Minibinder variants against a bacterial START domain-containing protein

Target sequence: MRAMLCGLLLFSIVTSAQPADWQLYKADDVTTVEYRRSDAQLLQIRAVTEADSKISAFLHLLEDTASISNWVANSEKAELLAKPDGNTHLVHTYFSAPWPVSKRDMVTQSVWQQDAASGVLTLLISDMGEHFPPVNGYVRMQQVQGQWTLTPLGNGRIKIAYQGQADPAGKLPRFIADKVALKATLSTFKQLSQLLAQYQKPYSGISE

Starting binder sequence (76 residues): SEVERLLKEARKEVKELLKKYRKGKIDEEEFKEILKKIFSKYEKSPKFKERIDDYLEEKEGGNPVGFYQEILREAE

Predicted structure:
Amino acid sequence: MRAMLCGLLLFSIVTSAQPADWQLYKADDVTTVEYRRSDAQLLQIRAVTEADSKISAFLHLLEDTASISNWVANSEKAELLAKPDGNTHLVHTYFSAPWPVSKRDMVTQSVWQQDAASGVLTLLISDMGEHFPPVNGYVRMQQVQGQWTLTPLGNGRIKIAYQGQADPAGKLPRFIADKVALKATLSTFKQLSQLLAQYQKPYSGISE
Amino acid sequence: SEVERLLKEARKEVKELLKKYRKGKIDEEEFKEILKKIFSKYEKSPKFKERIDDYLEEKEGGNPVGFYQEILREAE
């Protein structure tokens, strides 16, 4: 499911002042993770990688909620609550945490569209958590927003980009929370690129 | 050093908080809230943040929460 990277991160509204420049967390030959602080004090993360994959595989991976803990760092499970139409998922995601940090959960809606001319897939994640009852033992995350962008590179490869932010809510010191999110993002992107090979089949409505 | 003084102060505050929790004077949710406030105060120090970053580099594959878990263990 797409909810994993939204633990702390969503795309933010442009502020009245110049936004802070993106800072590097880590990069290798194909993967880069960067961060900045919004003027609303939320951590924003963006990440990019490349993979030998079709865009369709990403959507199949997201629908395979049973496999979420194989690639989304700190995830325990996810439940696909609804598929209201062919381009929309509603998902409840549960995250582990070591004591004394409380577990988190979130409920998100993902809506995607593929641009017919470029082949680019854009998937937007929004927070639906206030519409669902709290779960005992979990801190409900707030202000979850994210965007995935998958770009065909013309050689059997795709570029996979993410930008997002979230309010982790609850009882977690900010500096450690930022480190958890950045490490989780990097780990998730590395696992994602490895797992896509298992999902290489057409997805209804996707051209490639 | 400044960071060693801060760590000693943090352990002392956590030890006092643990005593209240063990005596039942505060519940687990209150304990976690106060603990967050204690650690957030020390995170304001650049030297304390540098020590956290050093810890994370030393602990390949470790989780960032482990830094605070070690302070908790040391305060017991």

The site centered on two stretches of the target. One was the largely nonpolar loop from Pro98 to Ser102, which included Trp99 and Pro100. The other ran from loop residues Lys171, Leu172 and Pro173 into a helix bearing Phe175, Ile176, Lys179 and Lys183. The binder faced them with helices 2, 3 and 4.

All structures and outcomes here were computed, with each design judged at its predicted interface, and none was measured. Each design was compared with the parent sequence, meaning the best one up to that point, and all replacements were in the binder.

1. E29R+K32D+E43D was evaluated for its effect on binding, and the prediction was strongly unfavorable. In the parent, Glu29 formed a salt bridge with target Lys171, Lys32 lay against target Pro100 and Lys171, and Glu43 hydrogen-bonded to the target backbone from Arg174 to Ile176. The variant could not be placed reliably. Charge repulsion at position 29 or the shorter reach of Asp43 may have contributed, but neither was tested alone.

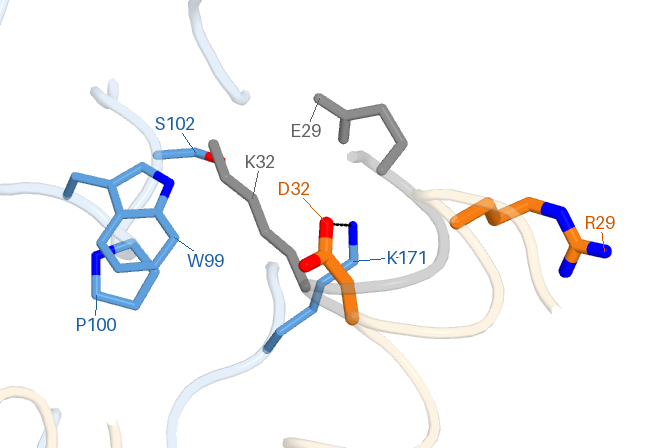
K32D and E29R with target Trp99, Pro100, Ser102 and Lys171, showing old side chains in gray, new ones in orange and target residues in blue. Dashes in these pictures mark polar contacts in a single prediction; the text counts only contacts that most of the models share.

2. The E33M+L35I+N63Q variant was expected to bind far more weakly than the parent sequence. Binder Glu33 had rested against target Lys171 and binder Leu35 against target Pro100, while Asn63 had only grazed target Pro98. No dependable binding mode emerged, so the contacts could not show which replacement was responsible.

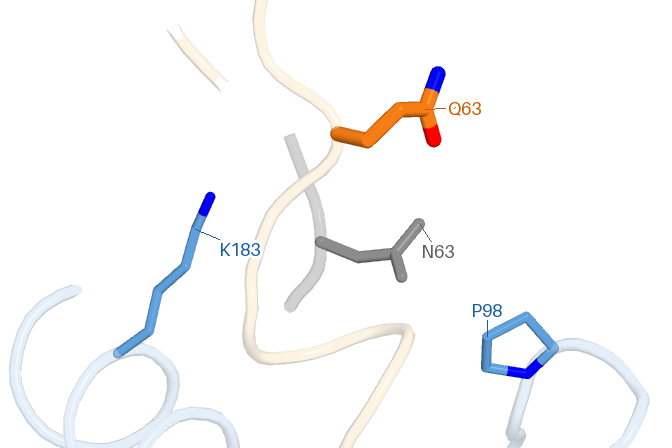
N63Q, superimposed on the parent's pose, with target Pro98 and Lys183.

3. Introducing E43L sharply lowered the binder's predicted affinity. The binder adopted another pose, in which Leu43 made no lasting contact with the target. Glu43 had hydrogen-bonded to the backbone of target Arg174, Phe175 and Ile176. The first turn of a helix exposes amide groups that a carboxylate can cap, and leucine's inability to do this probably explained the loss.

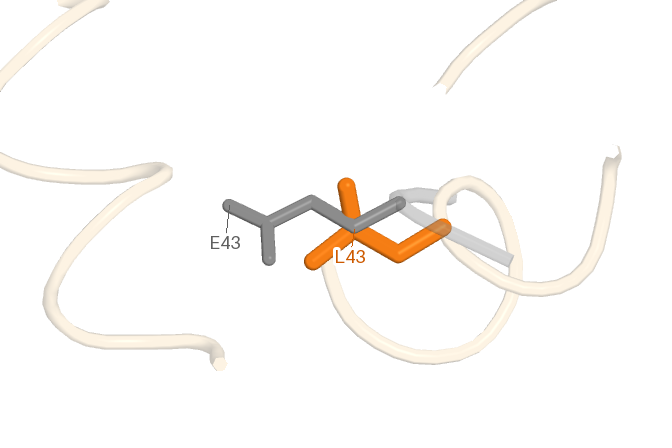
E43L, with the parent superimposed on the variant's pose.

4. The binder with F31T+K32I+P64Y was predicted to bind much less avidly than the parent sequence. Binder Phe31 had leaned on target Trp99, Lys32 had hydrogen-bonded to target Ser102, and Pro64 had nestled among target Ile176, Lys179, Val180 and Lys183. The new complex was too uncertain to interpret, although lost aromatic packing at position 31 and crowding at position 64 were both plausible.

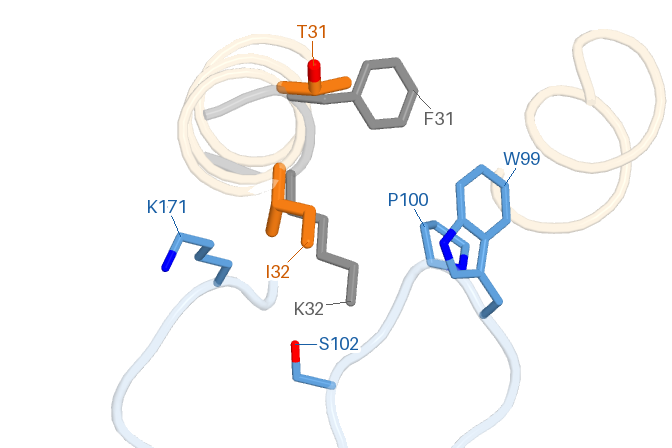
K32I and F31T, superimposed on the parent's pose, with target Trp99, Pro100, Ser102 and Lys171.

5. The modelled interaction between the target and the K49R variant benefited. Lysine and arginine at this helix 3 position both lay against target Phe175. The partner was unchanged, so the gain may have come from the flat guanidinium group meeting the aromatic ring more broadly. K49R was carried forward.

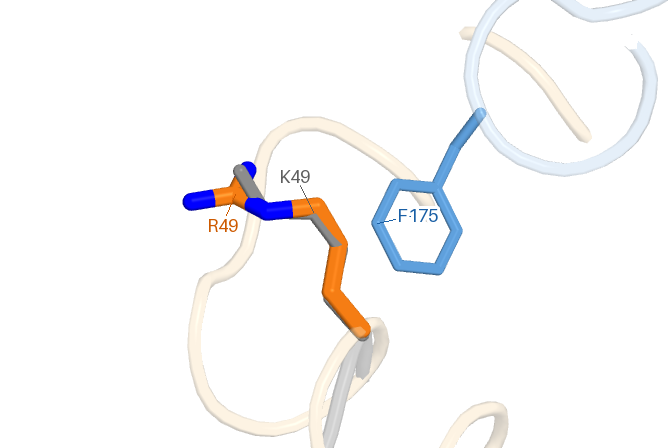
K49R with target Phe175.

6. All told, the K36R+E57L+Y68D variant was computed to bind far more weakly. Binder Lys36 had stretched along target Lys171, Leu172 and Pro173, Tyr68 had covered target Ile176, and Glu57 had lacked a regular partner. The variant had no trustworthy pose. Putting a carboxylate beside the nonpolar Ile176 was a likely cost, though it could not be separated from the other replacements.

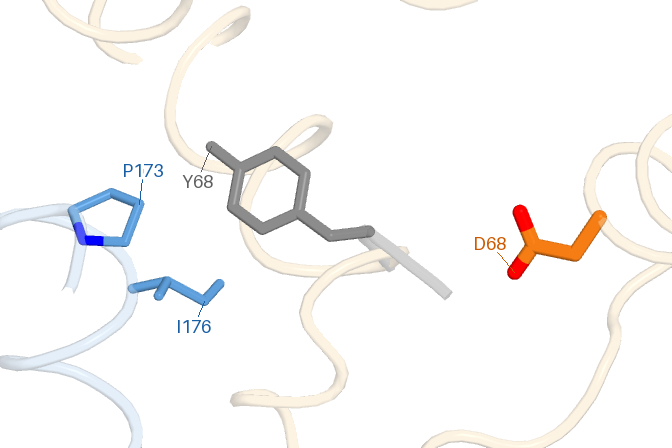
Y68D, superimposed on the parent's pose, with target Pro173 and Ile176.

7. E33Q+Q69M was assessed for its effect on binding, and the computed verdict was strongly unfavorable. In the parent, Glu33 touched target Lys171, and Gln69 hydrogen-bonded to the backbone of target Trp99. The variant's position was left unresolved. It lacked both the negative charge near the lysine and the amide that reached the backbone, and either loss could have mattered.

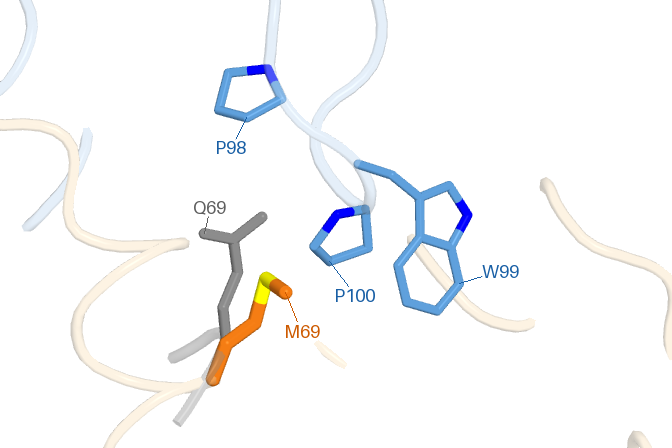
Q69M, superimposed on the parent's pose, with target Pro98, Trp99 and Pro100.

8. Compared with the parent sequence, the D53V+L56Q+Q69R variant was expected to bind much more weakly. Binder Asp53 had formed a salt bridge with target Lys179, Leu56 had flanked the same lysine, and Gln69 had held the target's Trp99 backbone. The binder shifted, and none of the new side chains engaged the target consistently. Disturbing both halves of the site at once may have undermined the original pose.

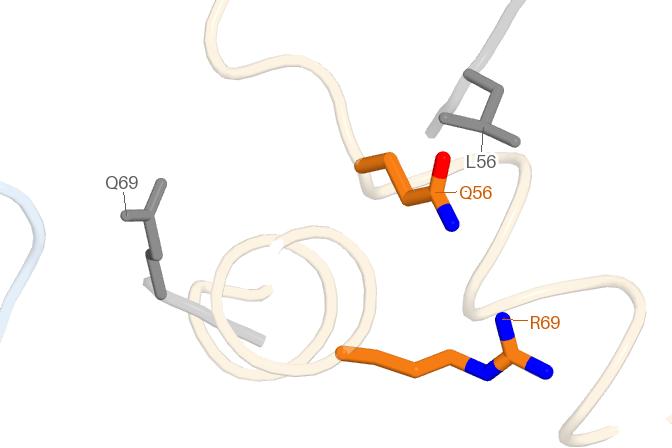
Q69R and L56Q, with the parent superimposed on the variant's pose.

9. Introducing E29Y+G62E+L72I raised the predicted affinity. Binder Ile72 reached target Trp99 while keeping the contact Leu72 had made with Pro100. Glu29 had by then only brushed target Lys171, and Tyr29 found no stable partner. Glu62 lost the backbone hydrogen bond from Gly62 to target Lys183, but the backbone of binder Glu60 took it up. Binder Asn63 and Tyr68 also gained contact with target Pro98 and Pro173, respectively. Closer packing on the target loops may have explained the gain, and all three replacements were carried forward.

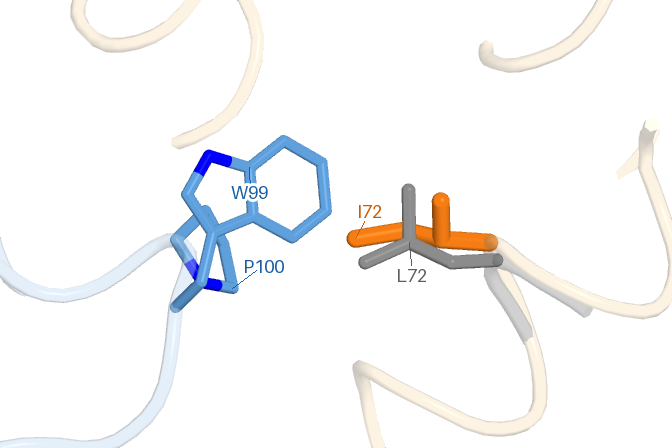
L72I with target Trp99 and Pro100.

10. The binder with F31L+K36I+I52F was predicted to bind less avidly than the parent sequence. Leu31 still met target Trp99, Phe52 still met target Phe175 and Ile176, and Ile36 added target Pro100 to the lysine's old partners. However, binder Phe39 lost target Pro173, and binder Lys37 approached the like-charged target Lys171. These indirect changes may have outweighed the added packing.

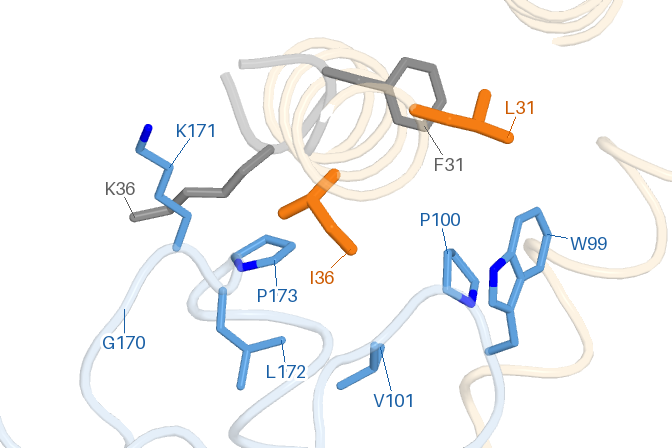
K36I and F31L with target Trp99 to Val101 and Gly170 to Pro173.

11. The modelled interaction between the target and the E43L+D53E variant suffered badly. The binder moved, losing the hydrogen bonds from Glu43 to the target helix and the contacts of Asp53 with target Phe175 and Lys179. Neither new residue stayed in touch with the target. E43L alone had done similar damage in design 3, so the result said little about D53E.

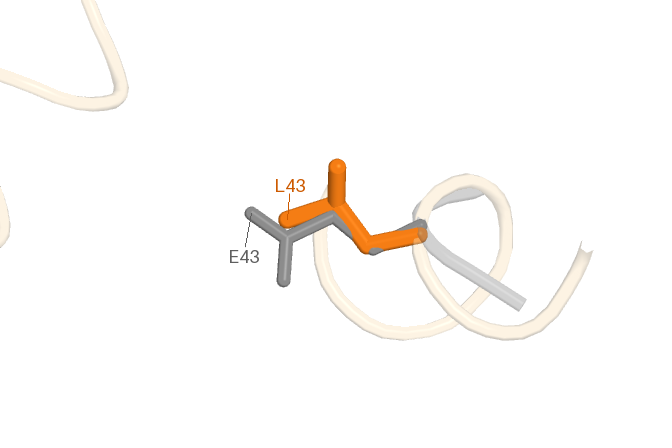
E43L, with the parent overlaid on the pose of the double variant.

12. Overall, the K36F+Y55W variant was computed to bind more strongly. Binder Phe36 kept the lysine's contacts with target Lys171, Leu172 and Pro173 and extended to Pro100 and Val101, spanning both target loops. Binder Glu33 also gained a salt bridge with target Lys171. Position 55 had no persistent target contact before or after, which made Phe36 the likelier cause, though it was not tested alone. Both replacements were carried forward.

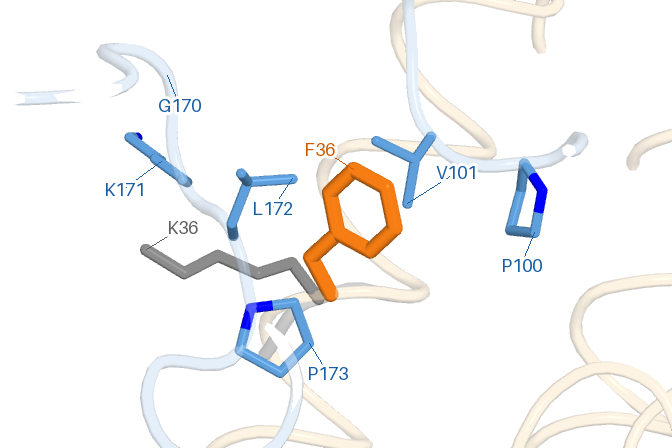
K36F with target Pro100, Val101 and Gly170 to Pro173.

13. F36L+F39I was evaluated for its effect on binding, and the prediction was unfavorable. Of Phe36's partners, Leu36 retained only target Pro173, which Ile39 touched as Phe39 had. Binder Glu43 lost its hydrogen bond to target Arg174, while binder Asp53 and Tyr68 slipped off target Phe175 and Pro173, respectively. The smaller side chains seemed to fill this surface less well.

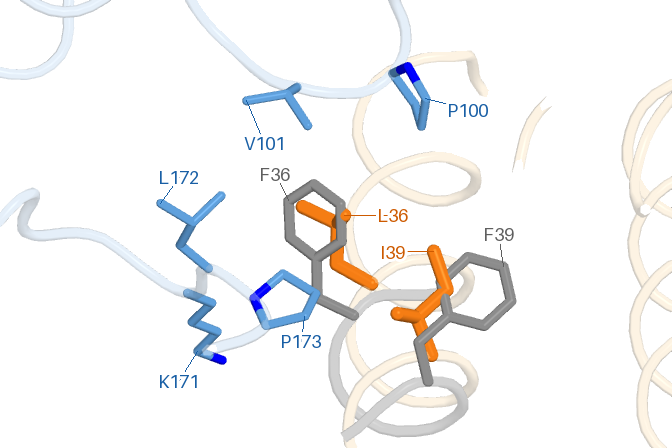
F36L and F39I with target Pro100, Val101 and Lys171 to Pro173.

14. The I52V variant was expected to bind about as tightly as the parent sequence. Binder Val52 stayed against target Phe175 but no longer reached Ile176, suggesting that this particular contact added little. The parent sequence kept Ile52.

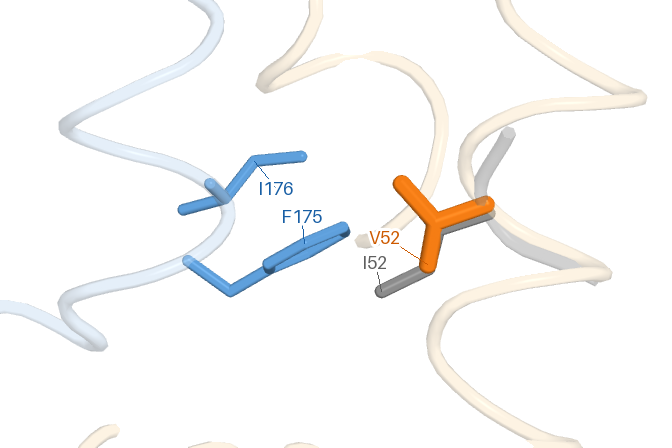
I52V with target Phe175 and Ile176.

15. Introducing R49K+Y68H greatly lowered the predicted affinity. Binder Lys49 remained on target Phe175, whereas His68 kept target Ile176 but lost Pro173. Binder Phe39 and Glu43 also came away from that proline, and Glu28 lost its hydrogen bond to target Trp99. R49K undid the gain from design 5, but the size of the drop suggested that the smaller, more polar histidine also hurt.

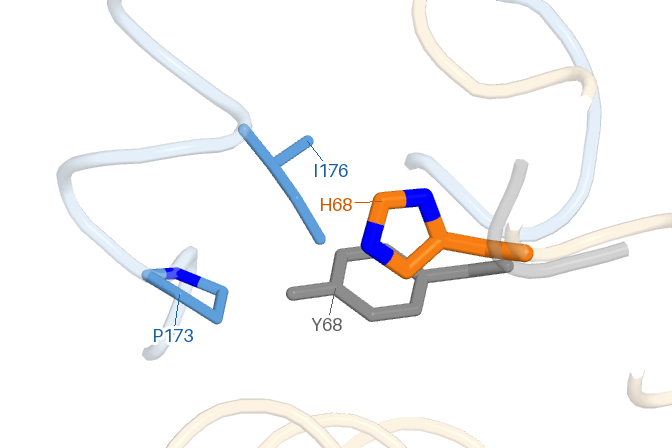
Y68H with target Pro173 and Ile176.

16. The modelled interaction between the target and the I72D variant suffered severely. Binder Ile72 had sat against target Trp99 and Pro100, and with aspartate no reliable complex was obtained. This nonpolar patch probably could not compensate for stripping water from a carboxylate.

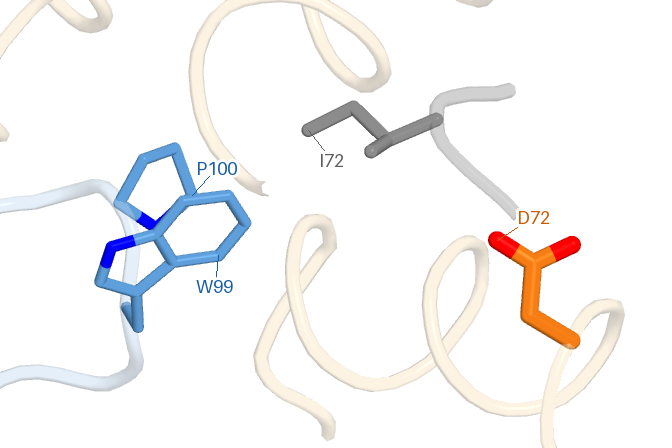
I72D, superimposed on the parent's pose, with target Trp99 and Pro100.

The best overall was design 12, which carried E29Y+K36F+K49R+Y55W+G62E+L72I relative to the start. Its interface was modelled with confidence, and it was predicted to bind far better than the starting binder.

Final binder sequence: SEVERLLKEARKEVKELLKKYRKGKIDEYEFKEILFKIFSKYEKSPKFRERIDDWLEEKEGENPVGFYQEIIREAE

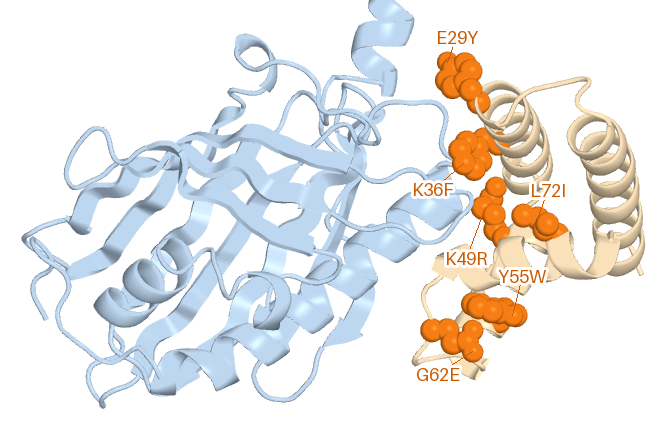
The final complex, with the target in pale blue, the binder in pale orange and side chains that differ from the start as orange spheres.

The predictions favored a binder that capped the target helix and covered the neighboring loops with nonpolar side chains. Single replacements gave the clearest evidence, supporting glutamate at binder position 43 for the backbone of target Arg174 to Ile176, arginine at 49 against target Phe175, and a hydrophobic residue at 72 against target Trp99 and Pro100. Position 52 accepted either isoleucine or valine.

Combined replacements pointed, less firmly, to aromatic rings at binder positions 31, 36, 39 and 68, with Phe36 bridging the two target loops. They also supported keeping Gln69 for the target's Trp99 backbone, Pro64 against the target helix, and acidic residues at 33 and 53 opposite target Lys171 and Lys179. The predictions argued most directly against trading Glu43 for a nonpolar side chain or placing a negative charge on the target's Trp99 and Pro100 patch.